User: The target is a DUF1922 domain-containing protein from Archaea: MPRRTRVSRLSMYGVVVCPRCKRAKGVNLKQKTTTCQCGFDIHIVPARIRGRAESARELAPLVGKVSAELAGGTEEYRRAQAPVRRRRSRDAHVRVIAVAGKGRDRASRVRSAAIELTRELEVFSLSDWERVLAGLGVPNPAEALATLVEENTVFEPKAGFFRAVALNP
The starting minibinder is: SRTYRVRAFRRADGRLLQAEFRLYARGMSLRQALARALEIARLIPPAFWRDPFRPGDNVVAALNSPDGITLELEEEQ

In silico complex, binder last:
Amino acid sequence: MPRRTRVSRLSMYGVVVCPRCKRAKGVNLKQKTTTCQCGFDIHIVPARIRGRAESARELAPLVGKVSAELAGGTEEYRRAQAPVRRRRSRDAHVRVIAVAGKGRDRASRVRSAAIELTRELEVFSLSDWERVLAGLGVPNPAEALATLVEENTVFEPKAGFFRAVALNP
Amino acid sequence: SRTYRVRAFRRADGRLLQAEFRLYARGMSLRQALARALEIARLIPPAFWRDPFRPGDNVVAALNSPDGITLELEEEQ
Repeated sequence: MPRRTRVSRLSMYGVVVCPRCKRAKGVNLKQKTTTCQCGFDIHIVPARIRGRAESARELAPLVGKVSAELAGGTEEYRRAQAPVRRRRSRDAHVRVIAVAGKGRDRASRVRSAAIELTRELEVFSLSDWERVLAGLGVPNPAEALATLVEENTVFEPKAGFFRAVALNP
Repeated sequence: SRTYRVRAFRRADGRLLQAEFRLYARGMSLRQALARALEIARLIPPAFWRDPFRPGDNVVAALNSPDGITLELEEEQ
């Protein structure tokens, strides 16, 4: 669809919160309504605008900020999950080191670590990566991860979380 | 261009969801880049699919897949 727009220097984007599902959504403020993913039609009125942005590029961080403000009620949920996640991660790291350590050279061990971490955790953090590579004696874990990402061996579905693309060679 | 930002869409329970990632497409045609992006999008965990959170910008290619995943490739500046 062509990107010809009637938007001037006063183009306005904003964040609204769905009154039904309570999720934050970015919108063009020239619209009178927007439809939430839950199906609710949100009327865009000043009282529902939680923040404004002049460009689409600025809108995404703002949605994130508003979402974090709303997630204040989920802090208890996040704390309750932290001990389970740490135990699961620690057990997974041990198993990954054991399996990936069988690789015949460093490159094979690094690729195997990404695959096995993905199998164990679905997605892995930089902290998971650093611990596993330390267990394998592989230096410069951030550089090794960046290389795998640039080769599309690994991708980053969410900032700070990684996943191997192919699990079977 | 060699790097694209991929905007991926799918429906779950009648809701439109969005995810995104960066694709390094050195040496790929736009067709090859779309095919690779689709493969990666199928691997995005359910927890990372969210309400649409960003409008498109500089879209240079798009794909509608038979399994209901829609992709847009955005040219990186």

Expert: All structures and binding effects discussed here are computed, not measured.

User: Do the binder mutations L to V at position 17, L to R at 23 and R to Q at 50 improve or worsen binding?

Expert: They worsen predicted binding greatly, leaving no reliable pose. Only L23 touched the target, grazing N152, so the contacts explain little.

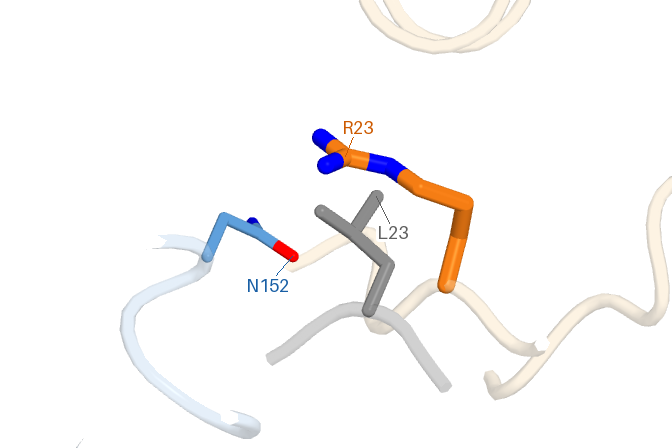
L to R at binder position 23 near target N152, with the old side chain gray, the new orange and target residues blue. In every panel, a dashed line is a polar contact in that particular model; the text follows the consensus of the predictions, so the two can differ.

User: With I to T at position 40 and F to H at 48, would binding get stronger?

Expert: No, it is predicted to weaken sharply, with no dependable pose. Helix residue I40 covered target F155 and V165, while loop residue F48 lay against target V123, P157, K158 and F161. Both replacements are more polar, probably a poor match for these largely hydrophobic patches.

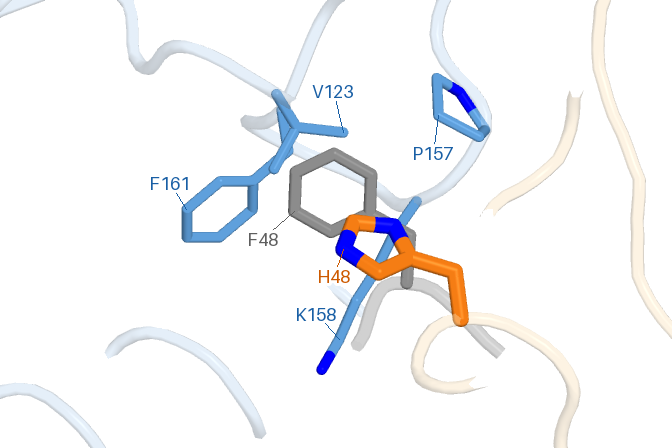
F to H at position 48, with target V123, P157, K158 and F161.

User: What verdict would you give L to K at position 17, F to R at 21 and D to N at 51?

Expert: Very unfavourable; predicted binding falls and the pose is uncertain. Only strand residue F21 had a steady contact, with target F155. Trading that aromatic pairing for a charge is the likeliest cause, though it isn't isolated.

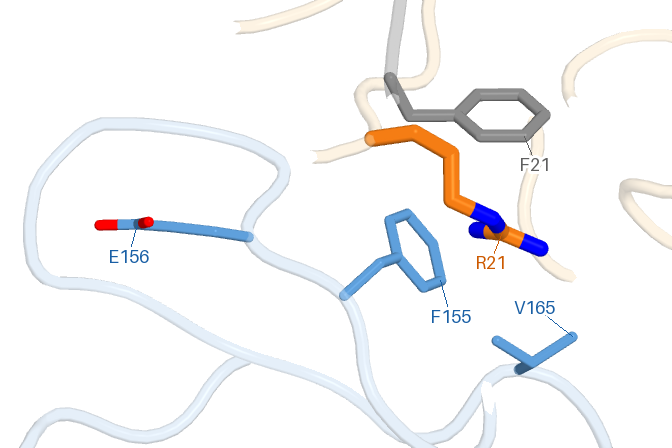
F to R at position 21, with target F155, E156 and V165.

User: How does P to I at position 45 change binding?

Expert: It erodes predicted binding, and no convincing pose emerges. P45 nestled against target E122, V123, P157 and R163. Isoleucine is also hydrophobic, so proline's compact ring or its hold on the loop may be what matters.

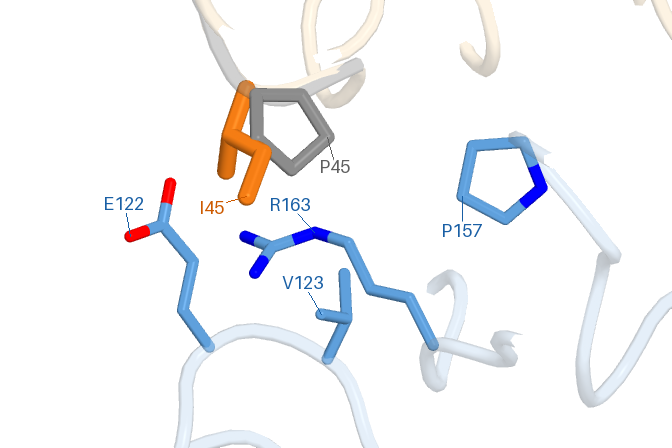
P to I at position 45, overlaid on the earlier pose, with target E122, V123, P157 and R163.

User: With Y to T at position 24, does the binder become less sticky?

Expert: Yes, less sticky in the prediction, with its placement unresolved. Strand residue Y24 rested on target V149 and E150 and made a backbone hydrogen bond to target N152. Threonine may cover that surface less well.

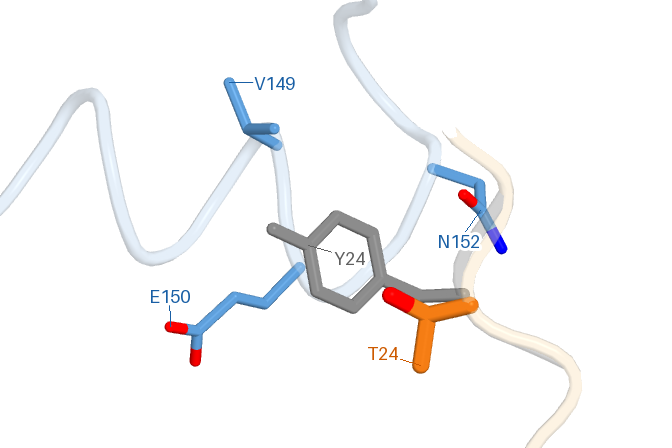
Y to T at position 24, overlaid on the earlier pose, with target V149, E150 and N152.

User: Does Y to E at position 24 weaken or strengthen the grip?

Expert: It greatly weakens the modelled grip, again without a reliable pose. Glutamate would put a negative charge beside target E150 and hydrophobic V149, plausibly explaining why it fares worse than threonine.

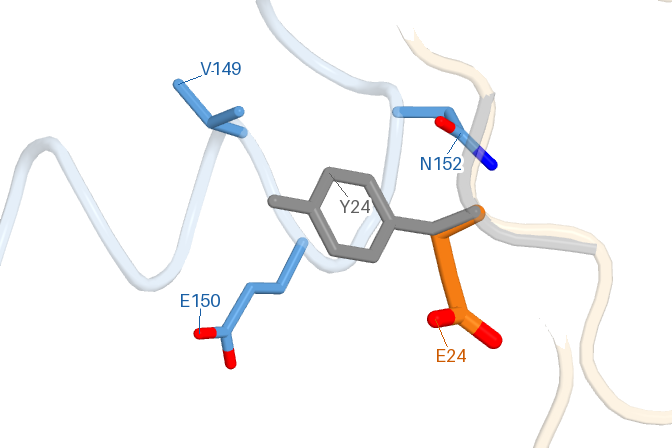
Y to E at position 24, overlaid on the earlier pose, with target V149, E150 and N152.

User: Do R to K at position 15, R to L at 36 and N to V at 58 help or hurt?

Expert: Neither; the prediction looks neutral, so the starting design stays. The pose shifts, and L36 leans on target N152 where R36 hydrogen-bonded to its backbone, perhaps an even trade. Binder positions 15 and 58 have no steady contact before or after.

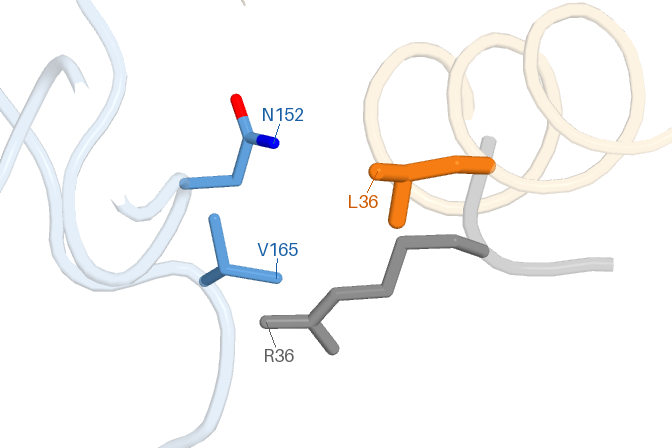
R to L at position 36, with target N152 and V165.

User: If the binder carried L to N at position 23 and I to W at 40, would binding get stronger?

Expert: Yes, much stronger by prediction, making this the best design so far. W40 keeps target F155 and V165 and also reaches N152, which binder N23 only grazes, as L23 did. In the shifted pose, binder L43 swaps its backbone hydrogen bond to target R163 for packing. Tryptophan's broader coverage may help, but neither mutation is isolated.

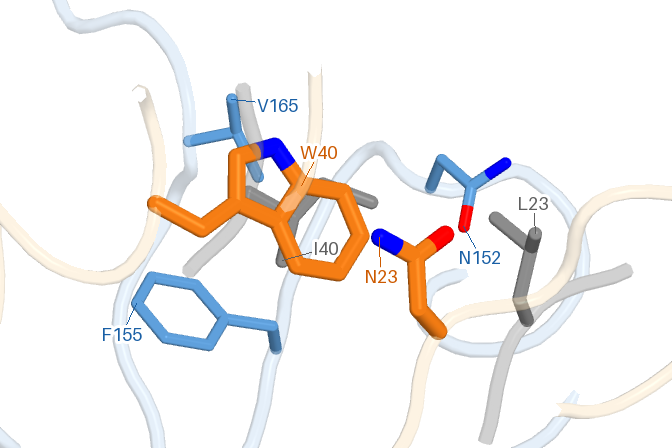
I to W at position 40 and L to N at 23, with target N152, F155 and V165.

User: What is your verdict on W to M at position 40?

Expert: Favourable; predicted binding rises, and this becomes the best design so far. M40 retains only target F155, but the pose shifts: binder N23 hydrogen-bonds to target N152, and binder D51 forms a salt bridge with target R23, although binder R15 nears that same positive charge. Flexible methionine may let the surfaces settle together better.

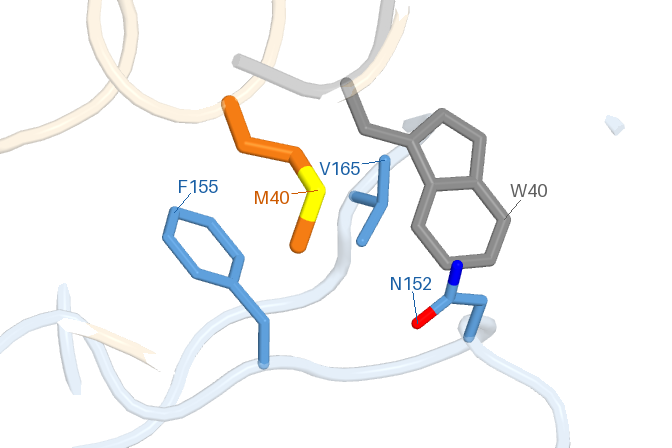
W to M at position 40, with target N152, F155 and V165.

User: How do Y to L at position 24, D to L at 51 and F to Y at 53 change binding?

Expert: They erode predicted binding severely. L24 keeps target E150 and the backbone bond to N152 but loses V149. L51 cannot form the salt bridge, and Y53 gives up light contacts with target L59, A60 and V63. Any of these losses could contribute.

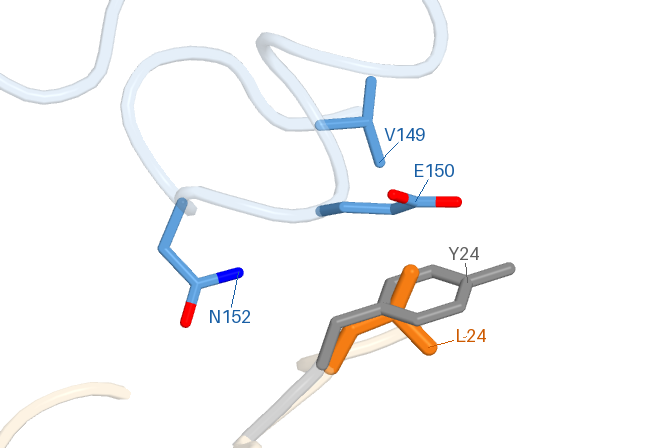
Y to L at position 24, with the old binder overlaid on the new pose, beside target V149, E150 and N152.

User: With only F to Y at position 53, is the binder less sticky?

Expert: No, it is predicted to be about equally sticky, and the mutation isn't kept. The light contacts and binder D51's salt bridge both disappear, so neither seems essential. That points toward position 24 in the previous mutant.

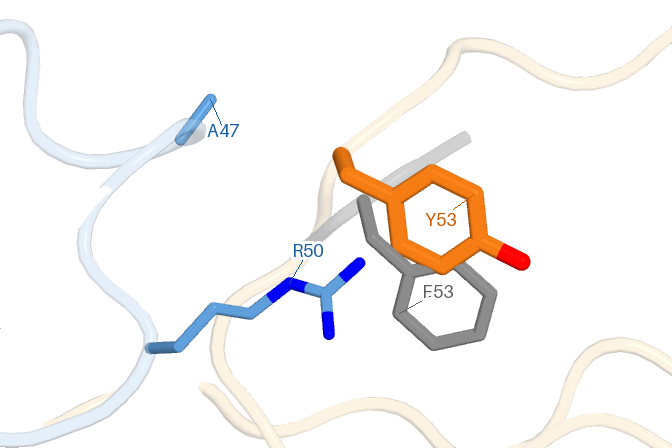
F to Y at position 53, with the old binder overlaid on the new pose, beside target A47 and R50.

User: Does L to A at position 43 weaken or strengthen the grip?

Expert: It weakens the computed grip. Helix residue L43 spanned target F155, R163 and V165, and alanine no longer reaches V165. Binder R36 and E39 now meet that valine, and A43 makes a backbone hydrogen bond to target R163, but these apparently cannot replace leucine's hydrophobic fit.

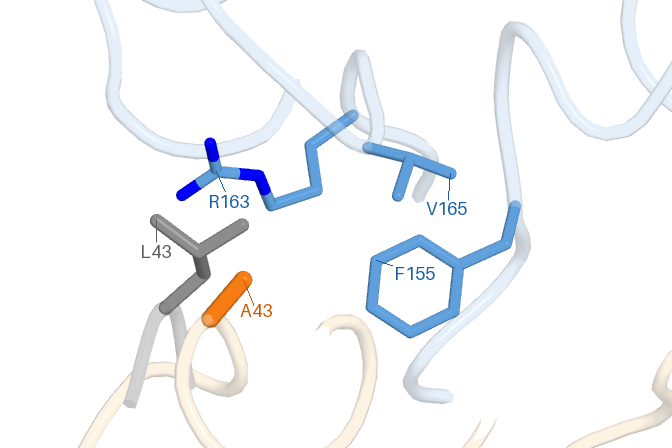
L to A at position 43, with target F155, R163 and V165.

User: Do R to M at position 26, D to E at 51 and R to F at 54 improve or worsen binding?

Expert: They worsen predicted binding. E51 loses the salt bridge, F54 settles against target K25, and M26 makes no steady contact. The shifted pose brings binder R22 near target R57 and binder R50 near target K158, so repulsion may contribute.

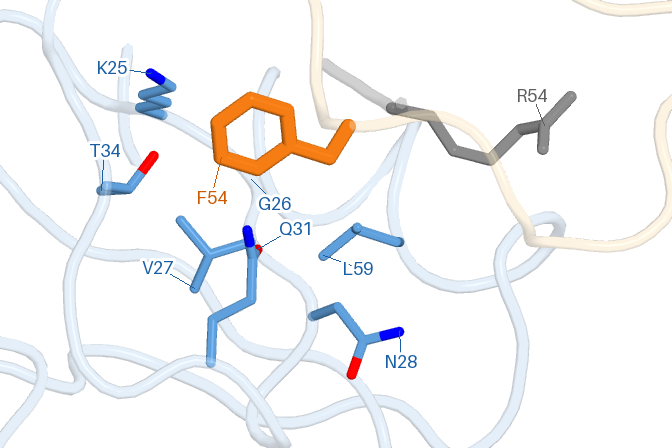
R to F at position 54, with target residues including K25, G26 and V27.

User: Would L to Y at position 43 make binding stronger?

Expert: No, it is expected to weaken greatly. Y43 touches target R163 and makes a backbone hydrogen bond to it, but loses F155 and V165. With alanine seemingly too small and tyrosine too bulky, this site appears to favor leucine's size.

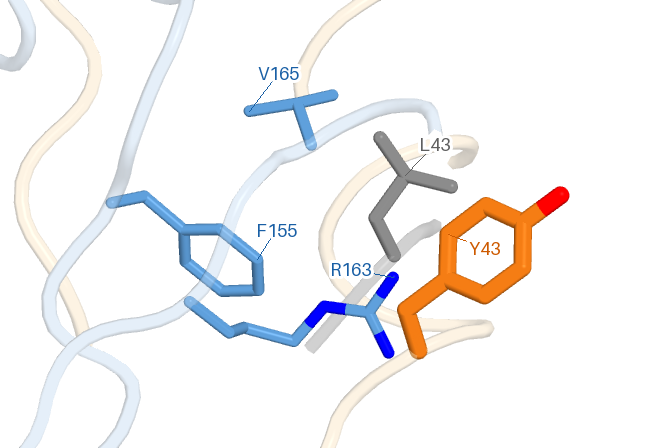
L to Y at position 43, with target F155, R163 and V165.

User: How would you judge F to K at position 21 with D to Y at 51?

Expert: Very unfavourable; predicted binding drops and no pose is trustworthy. Binder D51's salt bridge already looked dispensable, so suspicion falls on placing a charge against target F155, though tyrosine could also interfere.

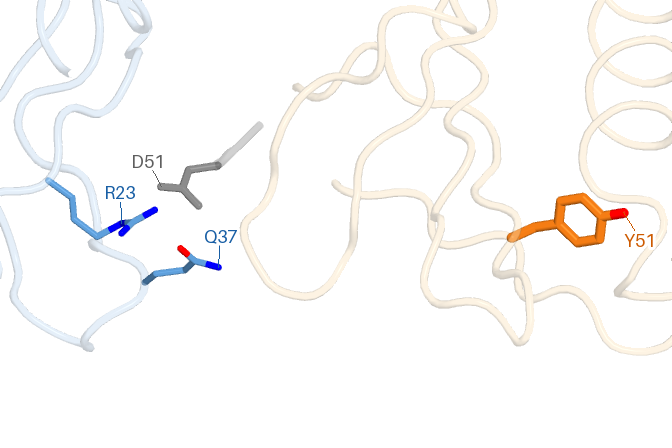
D to Y at position 51, overlaid on the earlier pose, with target R23 and Q37.

User: What do I to T at position 44, P to S at 45 and R to L at 54 do to binding?

Expert: They erode it heavily in the prediction, leaving the pose undefined. I44 covered target F155 and P157, P45 met target E122 and V123, and R54 only brushed target A56. Small polar side chains probably strip this loop of its hydrophobic fit.

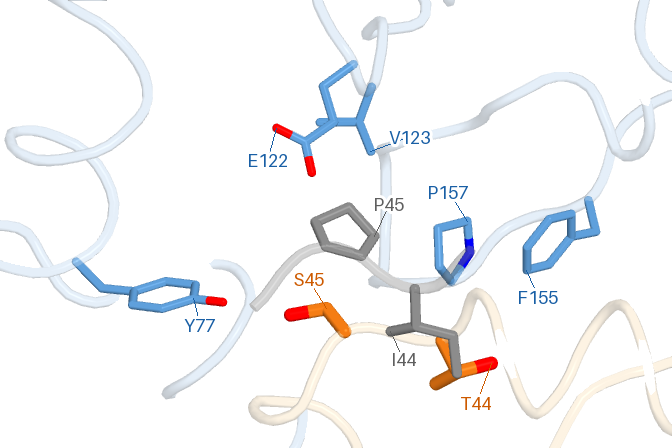
P to S at position 45 and I to T at 44, with target Y77, E122, V123, F155 and P157.

User: Does L to Y at position 16 make the binder less sticky?

Expert: No, predicted stickiness is about the same, and the mutation isn't kept. L16's backbone hydrogen bond to target Q37 disappears, as do binder D51's salt bridge and binder R15's closeness to target R23. These contacts seem peripheral.

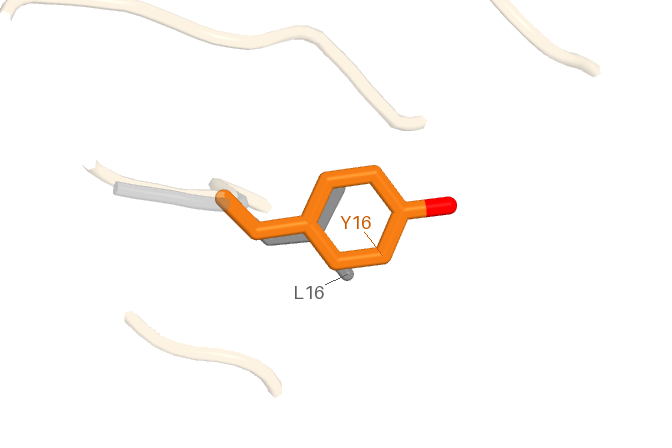
L to Y at position 16, with the old binder overlaid on the new pose and no target residue close enough to draw.

User: Do N to L at position 23, Y to P at 24 and F to Y at 53 weaken or strengthen the grip?

Expert: They strengthen the predicted grip, and all are kept. L23 gives up the hydrogen bond to target N152 and Y53 loses its light contacts, but P24 retains target V149, E150 and the backbone bond to N152. As the pose shifts, binder R22 gains a salt bridge with target E150 and binder M40 reaches N152. Proline may hold the backbone in a useful shape, though its effect isn't isolated.

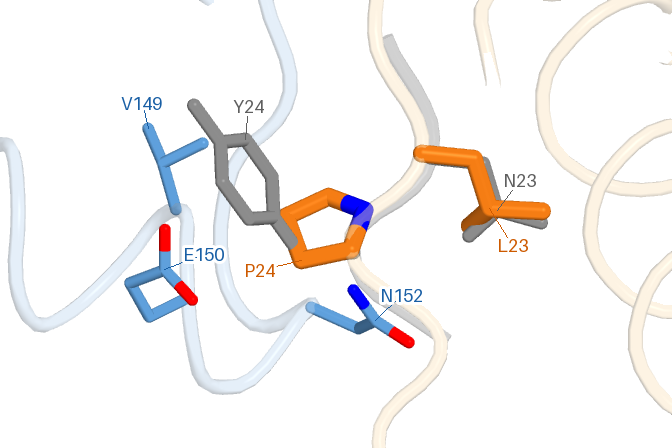
Y to P at position 24 and N to L at 23, with the old binder overlaid on the new pose, beside target V149, E150 and N152.

User: Which design is best overall, and what does this target want?

Expert: That last mutant, carrying P24, M40 and Y53, has a confidently modelled interface and is predicted to bind far better than the start: SRTYRVRAFRRADGRLLQAEFRLPARGMSLRQALARALEMARLIPPAFWRDPYRPGDNVVAALNSPDGITLELEEEQ

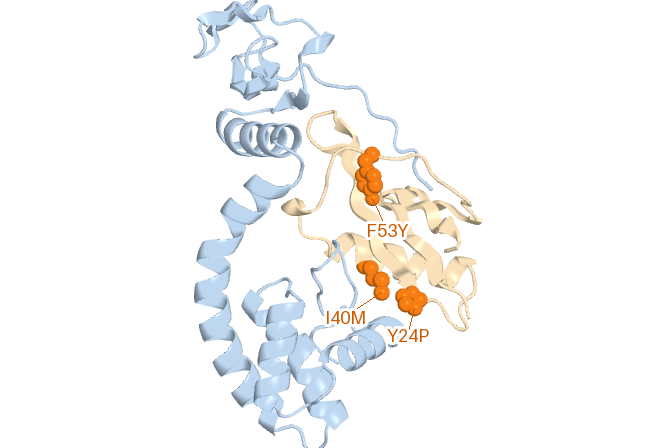
The final complex, with the target pale blue, the binder pale orange and side chains that differ from the start as orange spheres.

The predictions favor hydrophobic cover around target F155, supplied by binder F21, flexible M40, medium-sized L43 and I44. Binder P45 and F48 extend that cover over target V123 and P157. Beside target V149 and E150, they favor a ring at binder position 24, proline or tyrosine, with a backbone hydrogen bond to target N152. Binder R22 pairs with target E150, and binder R36 hydrogen-bonds to target N152.

They disfavor glutamate or threonine at binder position 24, alanine or tyrosine at 43, and replacing P45. Mutants with a charge at 21, or polar residues at 40, 44 or 48, also fare poorly, though always alongside other mutations.